# Side-chain variants of a nanobody modelled against Nitrospira CutA

## The starting design and its pose

The starting design was a nanobody (VHH) of 122 residues, modelled against the divalent-cation tolerance protein CutA from an unclassified Nitrospira.

Target sequence: MDVDQGVRVVLVTASSQEEALLIGRCVVQKKLAACVTVVPNVTSIFQWEGTVCEEREWLLVMKSHADVYDALESEVQALHSYEVPEIIALSVMTGLSEYLAWVKAGTHGPD

Starting binder sequence: EVQLVESGGRLVRTGGSLRLSCAASGRTSRIKLMGWFRQAPGKEREVVAAIEWNEGSTWHADFVKGRFTISRDNAKNTVYLQMNSLKPEDTAVYYCAAFVEGDQPDSGKDYWGQGTQVTVSS

Folding the sequences together gives this model.
Amino acid sequence: MDVDQGVRVVLVTASSQEEALLIGRCVVQKKLAACVTVVPNVTSIFQWEGTVCEEREWLLVMKSHADVYDALESEVQALHSYEVPEIIALSVMTGLSEYLAWVKAGTHGPD
Amino acid sequence: EVQLVESGGRLVRTGGSLRLSCAASGRTSRIKLMGWFRQAPGKEREVVAAIEWNEGSTWHADFVKGRFTISRDNAKNTVYLQMNSLKPEDTAVYYCAAFVEGDQPDSGKDYWGQGTQVTVSS
Repeated sequence: MDVDQGVRVVLVTASSQEEALLIGRCVVQKKLAACVTVVPNVTSIFQWEGTVCEEREWLLVMKSHADVYDALESEVQALHSYEVPEIIALSVMTGLSEYLAWVKAGTHGPD
Repeated sequence: EVQLVESGGRLVRTGGSLRLSCAASGRTSRIKLMGWFRQAPGKEREVVAAIEWNEGSTWHADFVKGRFTISRDNAKNTVYLQMNSLKPEDTAVYYCAAFVEGDQPDSGKDYWGQGTQVTVSS
């Protein structure tokens, strides 16, 4: 589209508030995400072994960058209690340019 | 189910050192990560440090800035928190947590100890 500046919104779900905060703090401290917003009390509805299941979860909305996405994914996988965690990246078509620049500046990976 | 027992919390003077221990028992084979959290009166619980169980990678919150070190002894299913240069603001109940892989691929569960009190006096 107009400009892919490399900013990614990465969605991750976690089983508890403490797990979500641990993951969020770690990836921000390592500069794998510029910001993580934790949305509490989401409900995930899915099929498992023929049954519709409902689980209470915490949603992490990470603002990151394509340059570090693979490292971010690996770090989240390593920290996550789930065997197969939900980790999905969305590109950003447009946004406030100063904010997008801030995200890029804050996502250069571990020093 | 996983059971966690913390020990080592006590009264120490500012500038002192203390080592906390957390022994894990029960179904420990699915532990992915263990960590230390703390809670001071009237405050929310906050993460202090964590260690990935398989690879041993560690993370420490910025507010402990090289003063605290998390480590593990895999043979004993035990994690430690070495606390140096203690300050009065480190006074809290310290909790050990284990983050455990659940039965479904996208599921997990936290287990918590009962906590151990650390008090740092002037």

All structures and effects on binding described here are computed estimates, presumably reasonable but never measured. Residues are numbered sequentially along each chain, not by an antibody scheme.

The binder covered the target's helices with both framework and CDR residues. Its Phe37 and Trp112 lay against target Glu18, its Phe99 against target Glu19, and its Leu33, Val47, Ala50 and Trp59 around target Leu22. Binder Lys32 and CDR3 engaged the target loop running from His80 to Val84, and CDR3 also reached target Phe46 and Trp48 on a strand.

Each step made a mutation in the template, meaning the best design up to that point.

## CDR3 around target Ser81 and Tyr82

With Val100Ile, predicted binding suffered, and the starting design remained the template. Binder Val100 had only grazed target Ser81, and the isoleucine variant could not be placed on the target with confidence. So faint a contact did not explain the loss, although the extra carbon may have disturbed the shape of CDR3.

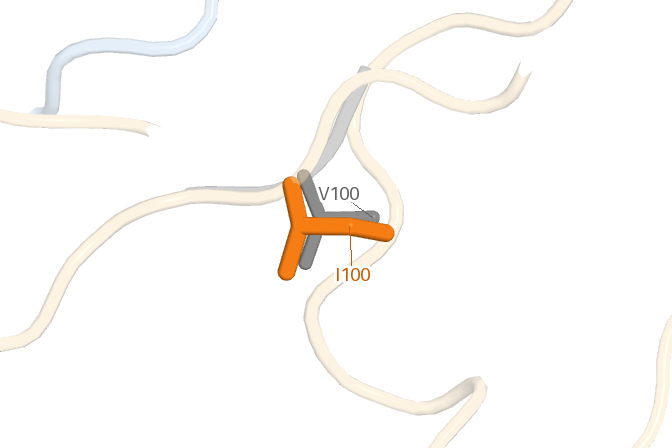
Val100Ile, with the old side chain in gray and the new one in orange; target residues, blue in the close-ups, are too distant to be drawn here. Throughout, dashed lines are the polar contacts of just the one model drawn; only those that persist from model to model count as bonds in the text.

Following Ser107Asn, the binder was expected to hold the target less tightly, and the mutation was dropped. Binder Ser107 had made marginal contact with target Ser81 and Tyr82. The variant gave no reliable pose, so it is only an inference that the larger amide fitted poorly at this point in the loop.

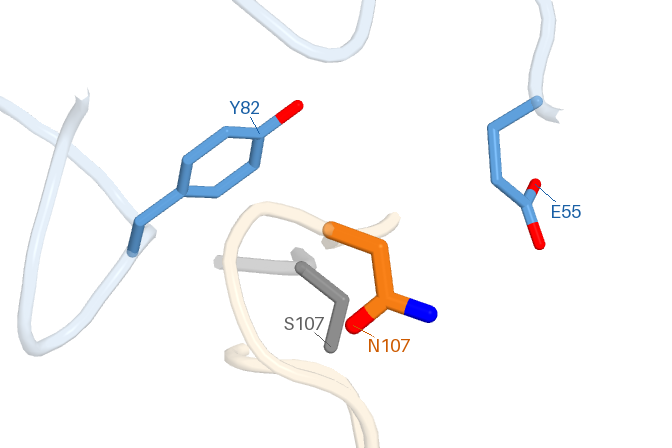
Ser107Asn, shown with target Glu55 and Tyr82.

Given Asp106Arg, modelled binding rose sharply, and this variant became the template. Binder Asp106 had rested against target Tyr82. Arginine kept that contact and added salt bridges to target Glu57 and Glu86. The gain probably came from replacing a short, negative side chain with a positive one long enough to reach these acidic residues.

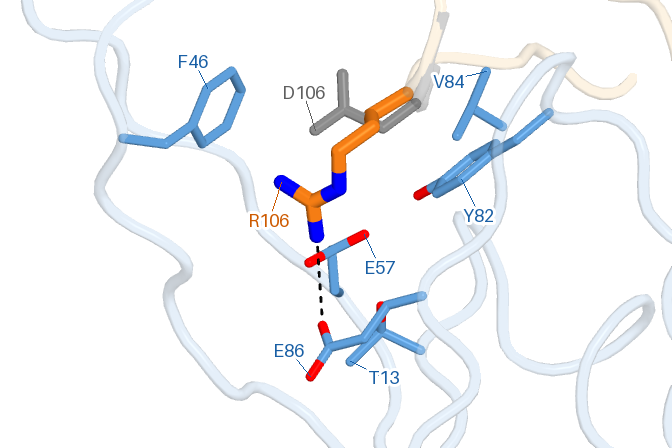
Asp106Arg, shown with target residues including Glu57, Tyr82 and Glu86.

Following Arg106Met, the binder was predicted to bind more weakly, so arginine was retained. Methionine lay against target Val84, but gave up the salt bridges to target Glu57 and Glu86 and the contact with Tyr82. Because methionine is long and flexible but uncharged, the comparison suggested that reach alone could not replace arginine's charged tip.

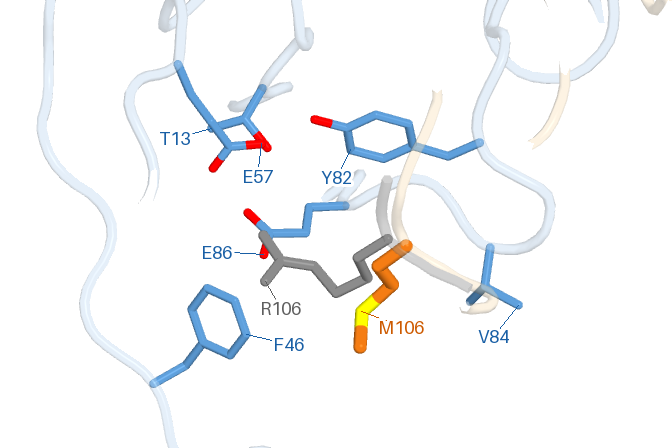
Arg106Met, shown with target residues including Glu57, Tyr82, Val84 and Glu86.

## The target's His80 to Val84 loop and neighbouring Trp48

With Lys32Asn introduced in CDR1, the computed affinity fell, and the template was unchanged. Binder Lys32 had hydrogen-bonded to the backbone of target His80 while lying against Ser81. Asparagine still touched target Ser81, but bonded to that residue's backbone instead. Lysine's length and charged amine may have suited this stretch of backbone better than a short, neutral amide.

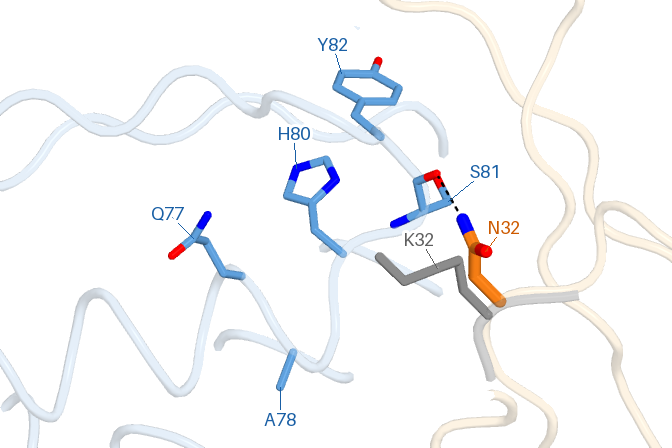
Lys32Asn, shown with target residues including His80, Ser81 and Tyr82.

Glu101Ser was a predicted gain for binding and joined Arg106 in the template. In CDR3, binder Glu101 had pressed against target Glu83, bringing like charges together. Serine stayed in contact and formed a hydrogen bond to that glutamate. Relief of the repulsion was a likely reason for the improvement.

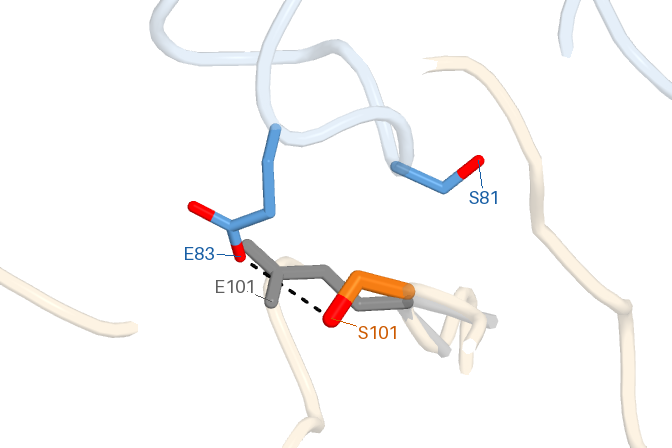
Glu101Ser, shown with target Ser81 and Glu83.

In the case of Gln104Ser, predicted binding was essentially unaffected, and the template kept glutamine. Both side chains at this CDR3 position lay against target Trp48. The smaller residue preserved the contact, which suggested that glutamine's extra length and amide contributed little.

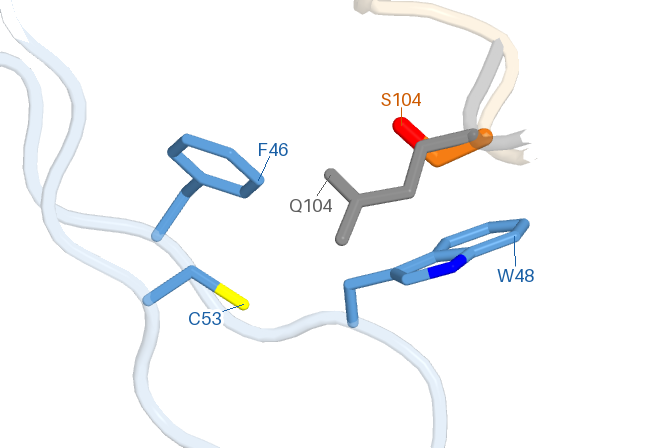
Gln104Ser, shown with target Phe46, Trp48 and Cys53.

## The helical patch at target Leu22 and Leu79

Following Leu33Val, the binder was expected to bind more tightly, and the mutation was carried forward with Ser101 and Arg106. In CDR1, binder Leu33 had touched target Leu22 and Leu79, whereas valine touched only Leu79.

Neighbouring contacts shifted too. Relative to the preceding template, binder Ala50 and Trp59 gained contact with target Leu22, while binder Phe37 lost it. Binder Trp59 also gained a hydrogen bond to target Gln29, and the backbone of binder Asp62 lost one to the same residue. The shorter hydrophobic side chain may have let the surrounding surface settle better against the helices.

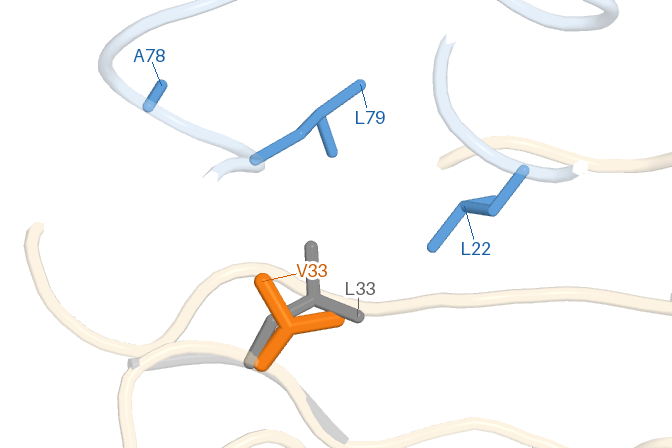
Leu33Val, shown with target Leu22, Ala78 and Leu79.

Modelled binding, given Ala50Glu, dropped steeply, and alanine was kept. Binder Ala50 in CDR2 had sat against target Leu22, and no dependable pose emerged for the glutamate variant. A much larger, charged side chain would plausibly crowd this spot and lose its surrounding water beside a leucine that offers no polar partner.

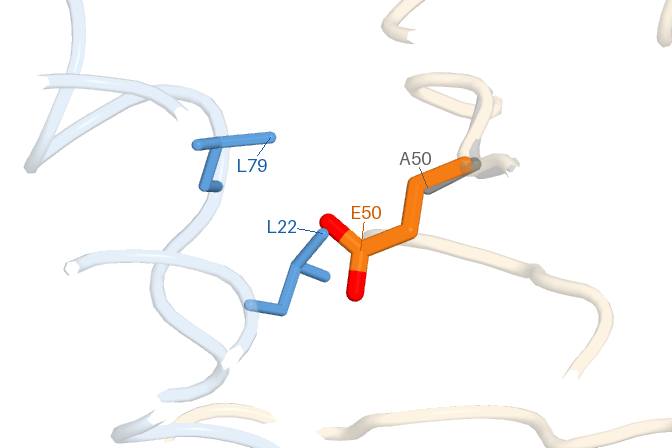
Ala50Glu, with the variant laid onto the template's pose and shown with target Leu22 and Leu79.

## CDR3 and CDR1 across the target's helices and loops

Following Lys109Gln, the binder was predicted to bind about as strongly as before, and the template stood. Lysine and glutamine at this CDR3 position each only brushed target Ser15. Elsewhere, a hydrogen bond to target Gln29 passed from binder Trp59 to the backbone of binder Asp62, and binder Asp110 no longer lay close to the like charge of target Glu19. These shifts had no clear net effect, consistent with a position at the rim of the interface.

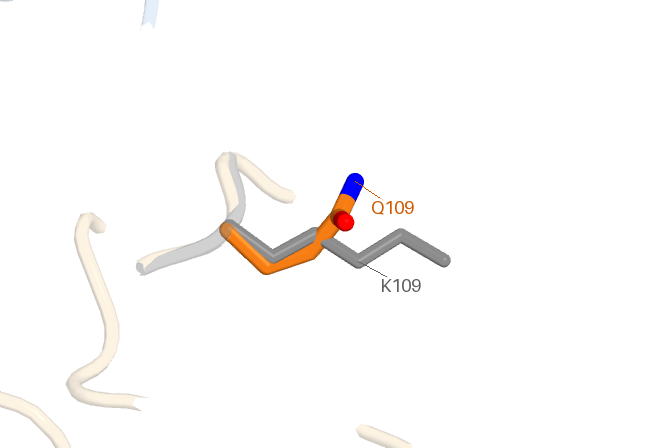
Lys109Gln, with no target residue near enough to be drawn.

With Phe99His introduced in CDR3, the computed affinity fell sharply, and phenylalanine stayed. Binder Phe99 had lain against target Glu18 and Glu19, while histidine contacted only Glu19. Glutamate has a nonpolar stem beneath its charged tip, and the phenyl ring may have covered these stems better than the smaller, more polar imidazole.

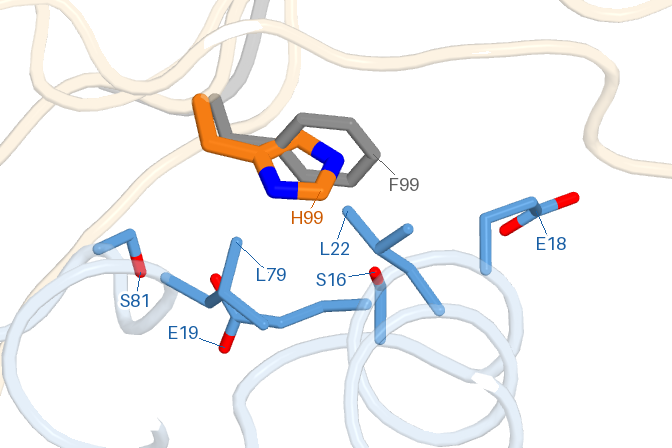
Phe99His, shown with target residues including Glu18, Glu19 and Leu22.

Ser101Arg was roughly neutral for predicted binding, so serine remained in the template. Arginine kept the contact with target Glu83 and replaced serine's hydrogen bond with a salt bridge. Meanwhile, binder Lys32 lost a hydrogen bond to the backbone of target Tyr82, which may have offset any benefit. Since serine outperformed glutamate and arginine only matched serine, removing the negative charge appeared to matter more than reversing it.

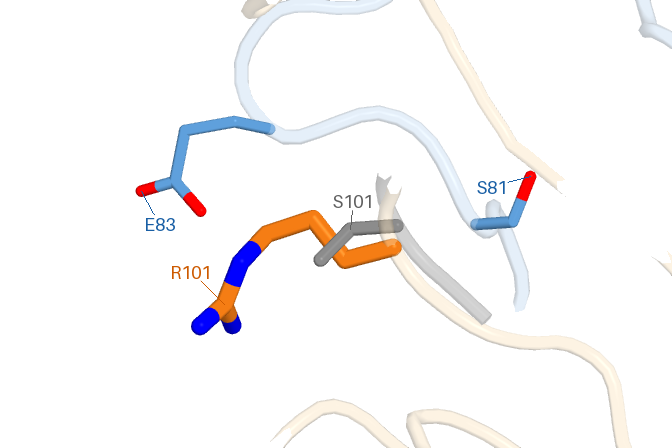
Ser101Arg, shown with target Ser81 and Glu83.

With Val33Asp, predicted binding suffered, and valine was retained. Aspartate still touched target Leu79, while binder Phe99 exchanged its contact with target Glu18 for one with Leu22. A carboxylate is a poor partner for a leucine, which probably contributed to the loss. Taken with the leucine comparison, this step suggested that binder position 33 was best filled by a residue both compact and nonpolar.

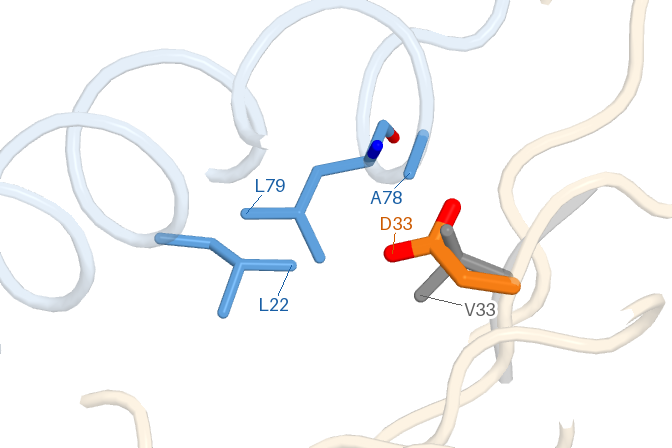
Val33Asp, shown with target Leu22, Ala78 and Leu79.

Following Phe99Lys, the binder was expected to bind far less tightly, and the mutation was set aside. Lysine lay against target Glu19 and Leu22 but lacked phenylalanine's contact with Glu18. It formed no salt bridge with either glutamate. The flexible, charged chain apparently gave up the broad packing surface of the ring without finding a charge partner in return.

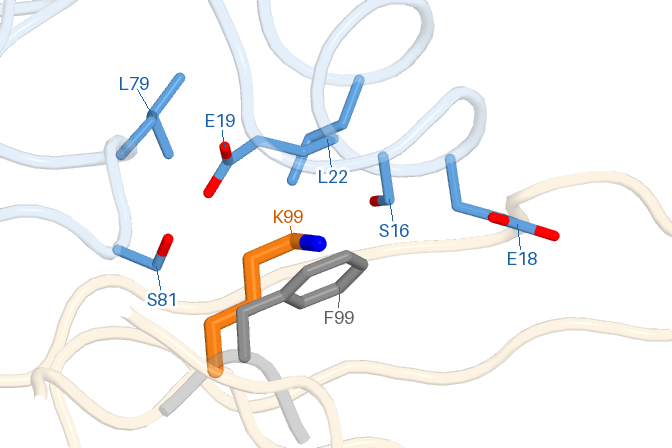
Phe99Lys, shown with target residues including Glu18, Glu19 and Leu22.

Given Pro105Trp, modelled binding stayed about level, and the template kept proline. Both CDR3 residues rested against target Trp48 and Val84, and both made backbone-to-backbone hydrogen bonds with target Glu83 and Val84. Tryptophan also leaned on target Glu83, to no evident benefit. The tolerance of such different side chains suggested that the backbone pairing and shared packing mattered more than size.

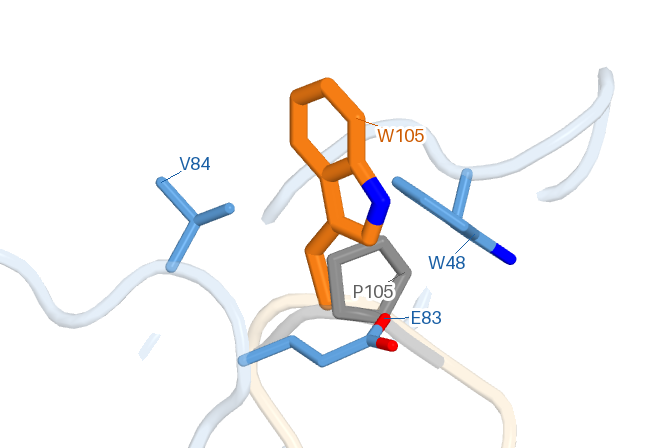
Pro105Trp, shown with target Trp48, Glu83 and Val84.

Following Phe99Arg, the binder was predicted to bind much more weakly, and the template was unchanged. Arginine touched target Glu19 and Ser81 and hydrogen-bonded to the backbone of Leu79, but did not keep the contact with Glu18.

The changes spread across the interface. Binder Lys32 gained a hydrogen bond to the backbone of target Gln77 and stopped resting on Ser81. Binder Glu52 formed a salt bridge with target Lys30 while approaching the like charge of target Glu75. Binder Asp110 lost both its hydrogen bond to target Ser16 and its proximity to Glu18. Histidine, lysine and arginine at binder position 99 had all given up packing against target Glu18, which pointed to a role for the nonpolar ring that new polar contacts could not fill.

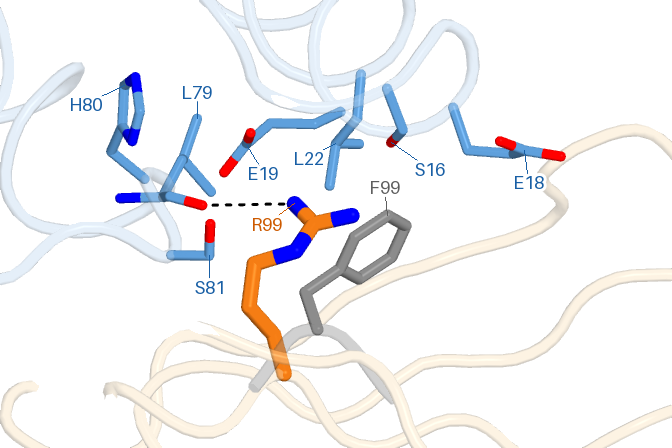
Phe99Arg, shown with target residues including Glu18, Glu19, Leu79 and Ser81.

With Val100Thr introduced, the computed affinity held roughly steady, and valine stayed in the template. Threonine, like valine, only skimmed target Ser81, and a hydrogen bond to target Gln29 moved from binder Trp59 to the backbone of binder Asp62. Threonine is close to valine in shape, whereas the less favorable isoleucine is larger, so size seemed to matter more here than polarity.

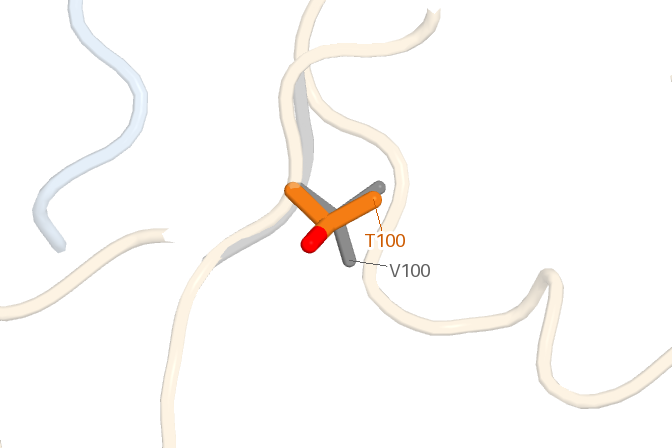
Val100Thr, with no target residue near enough to be drawn.

## The interface as a whole

The best design overall was Leu33Val+Glu101Ser+Asp106Arg. Its predicted binding was far better than that of the starting design, and its interface was modelled with confidence.

Final binder sequence: EVQLVESGGRLVRTGGSLRLSCAASGRTSRIKVMGWFRQAPGKEREVVAAIEWNEGSTWHADFVKGRFTISRDNAKNTVYLQMNSLKPEDTAVYYCAAFVSGDQPRSGKDYWGQGTQVTVSS

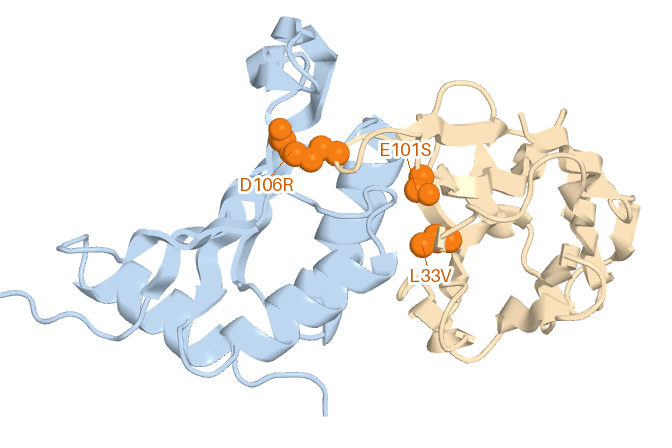
The whole final complex, with the target in pale blue, the binder in pale orange and the side chains that differ from the start as orange spheres.

Along the target's acidic loop and strand surface, the predictions favored arginine at binder position 106, where it reached target Glu57 and Glu86. Opposite target Glu83, they favored serine or arginine at binder position 101. Lysine was preferred to asparagine at binder position 32, where it bonded to the backbone of target His80 and Tyr82.

On the helices, the predictions favored nonpolar side chains of the appropriate size: phenylalanine at binder position 99 against target Glu18 and Glu19, valine at 33 against target Leu79, and alanine at 50 against target Leu22. Binder Trp59 also lay broadly across this surface, but was never varied. Binder positions 104, 105 and 109 tolerated the replacements tried, with the backbone hydrogen bonds at 105 preserved.

The predictions argued against acidic residues at binder positions 33, 50, 101 and 106, and against added bulk at 100 and 107. They also strongly disfavored replacing binder Phe99 with a polar or basic residue, despite the target glutamates beside it. Added positive charge was favored only at position 106, where it formed salt bridges while keeping the existing packing.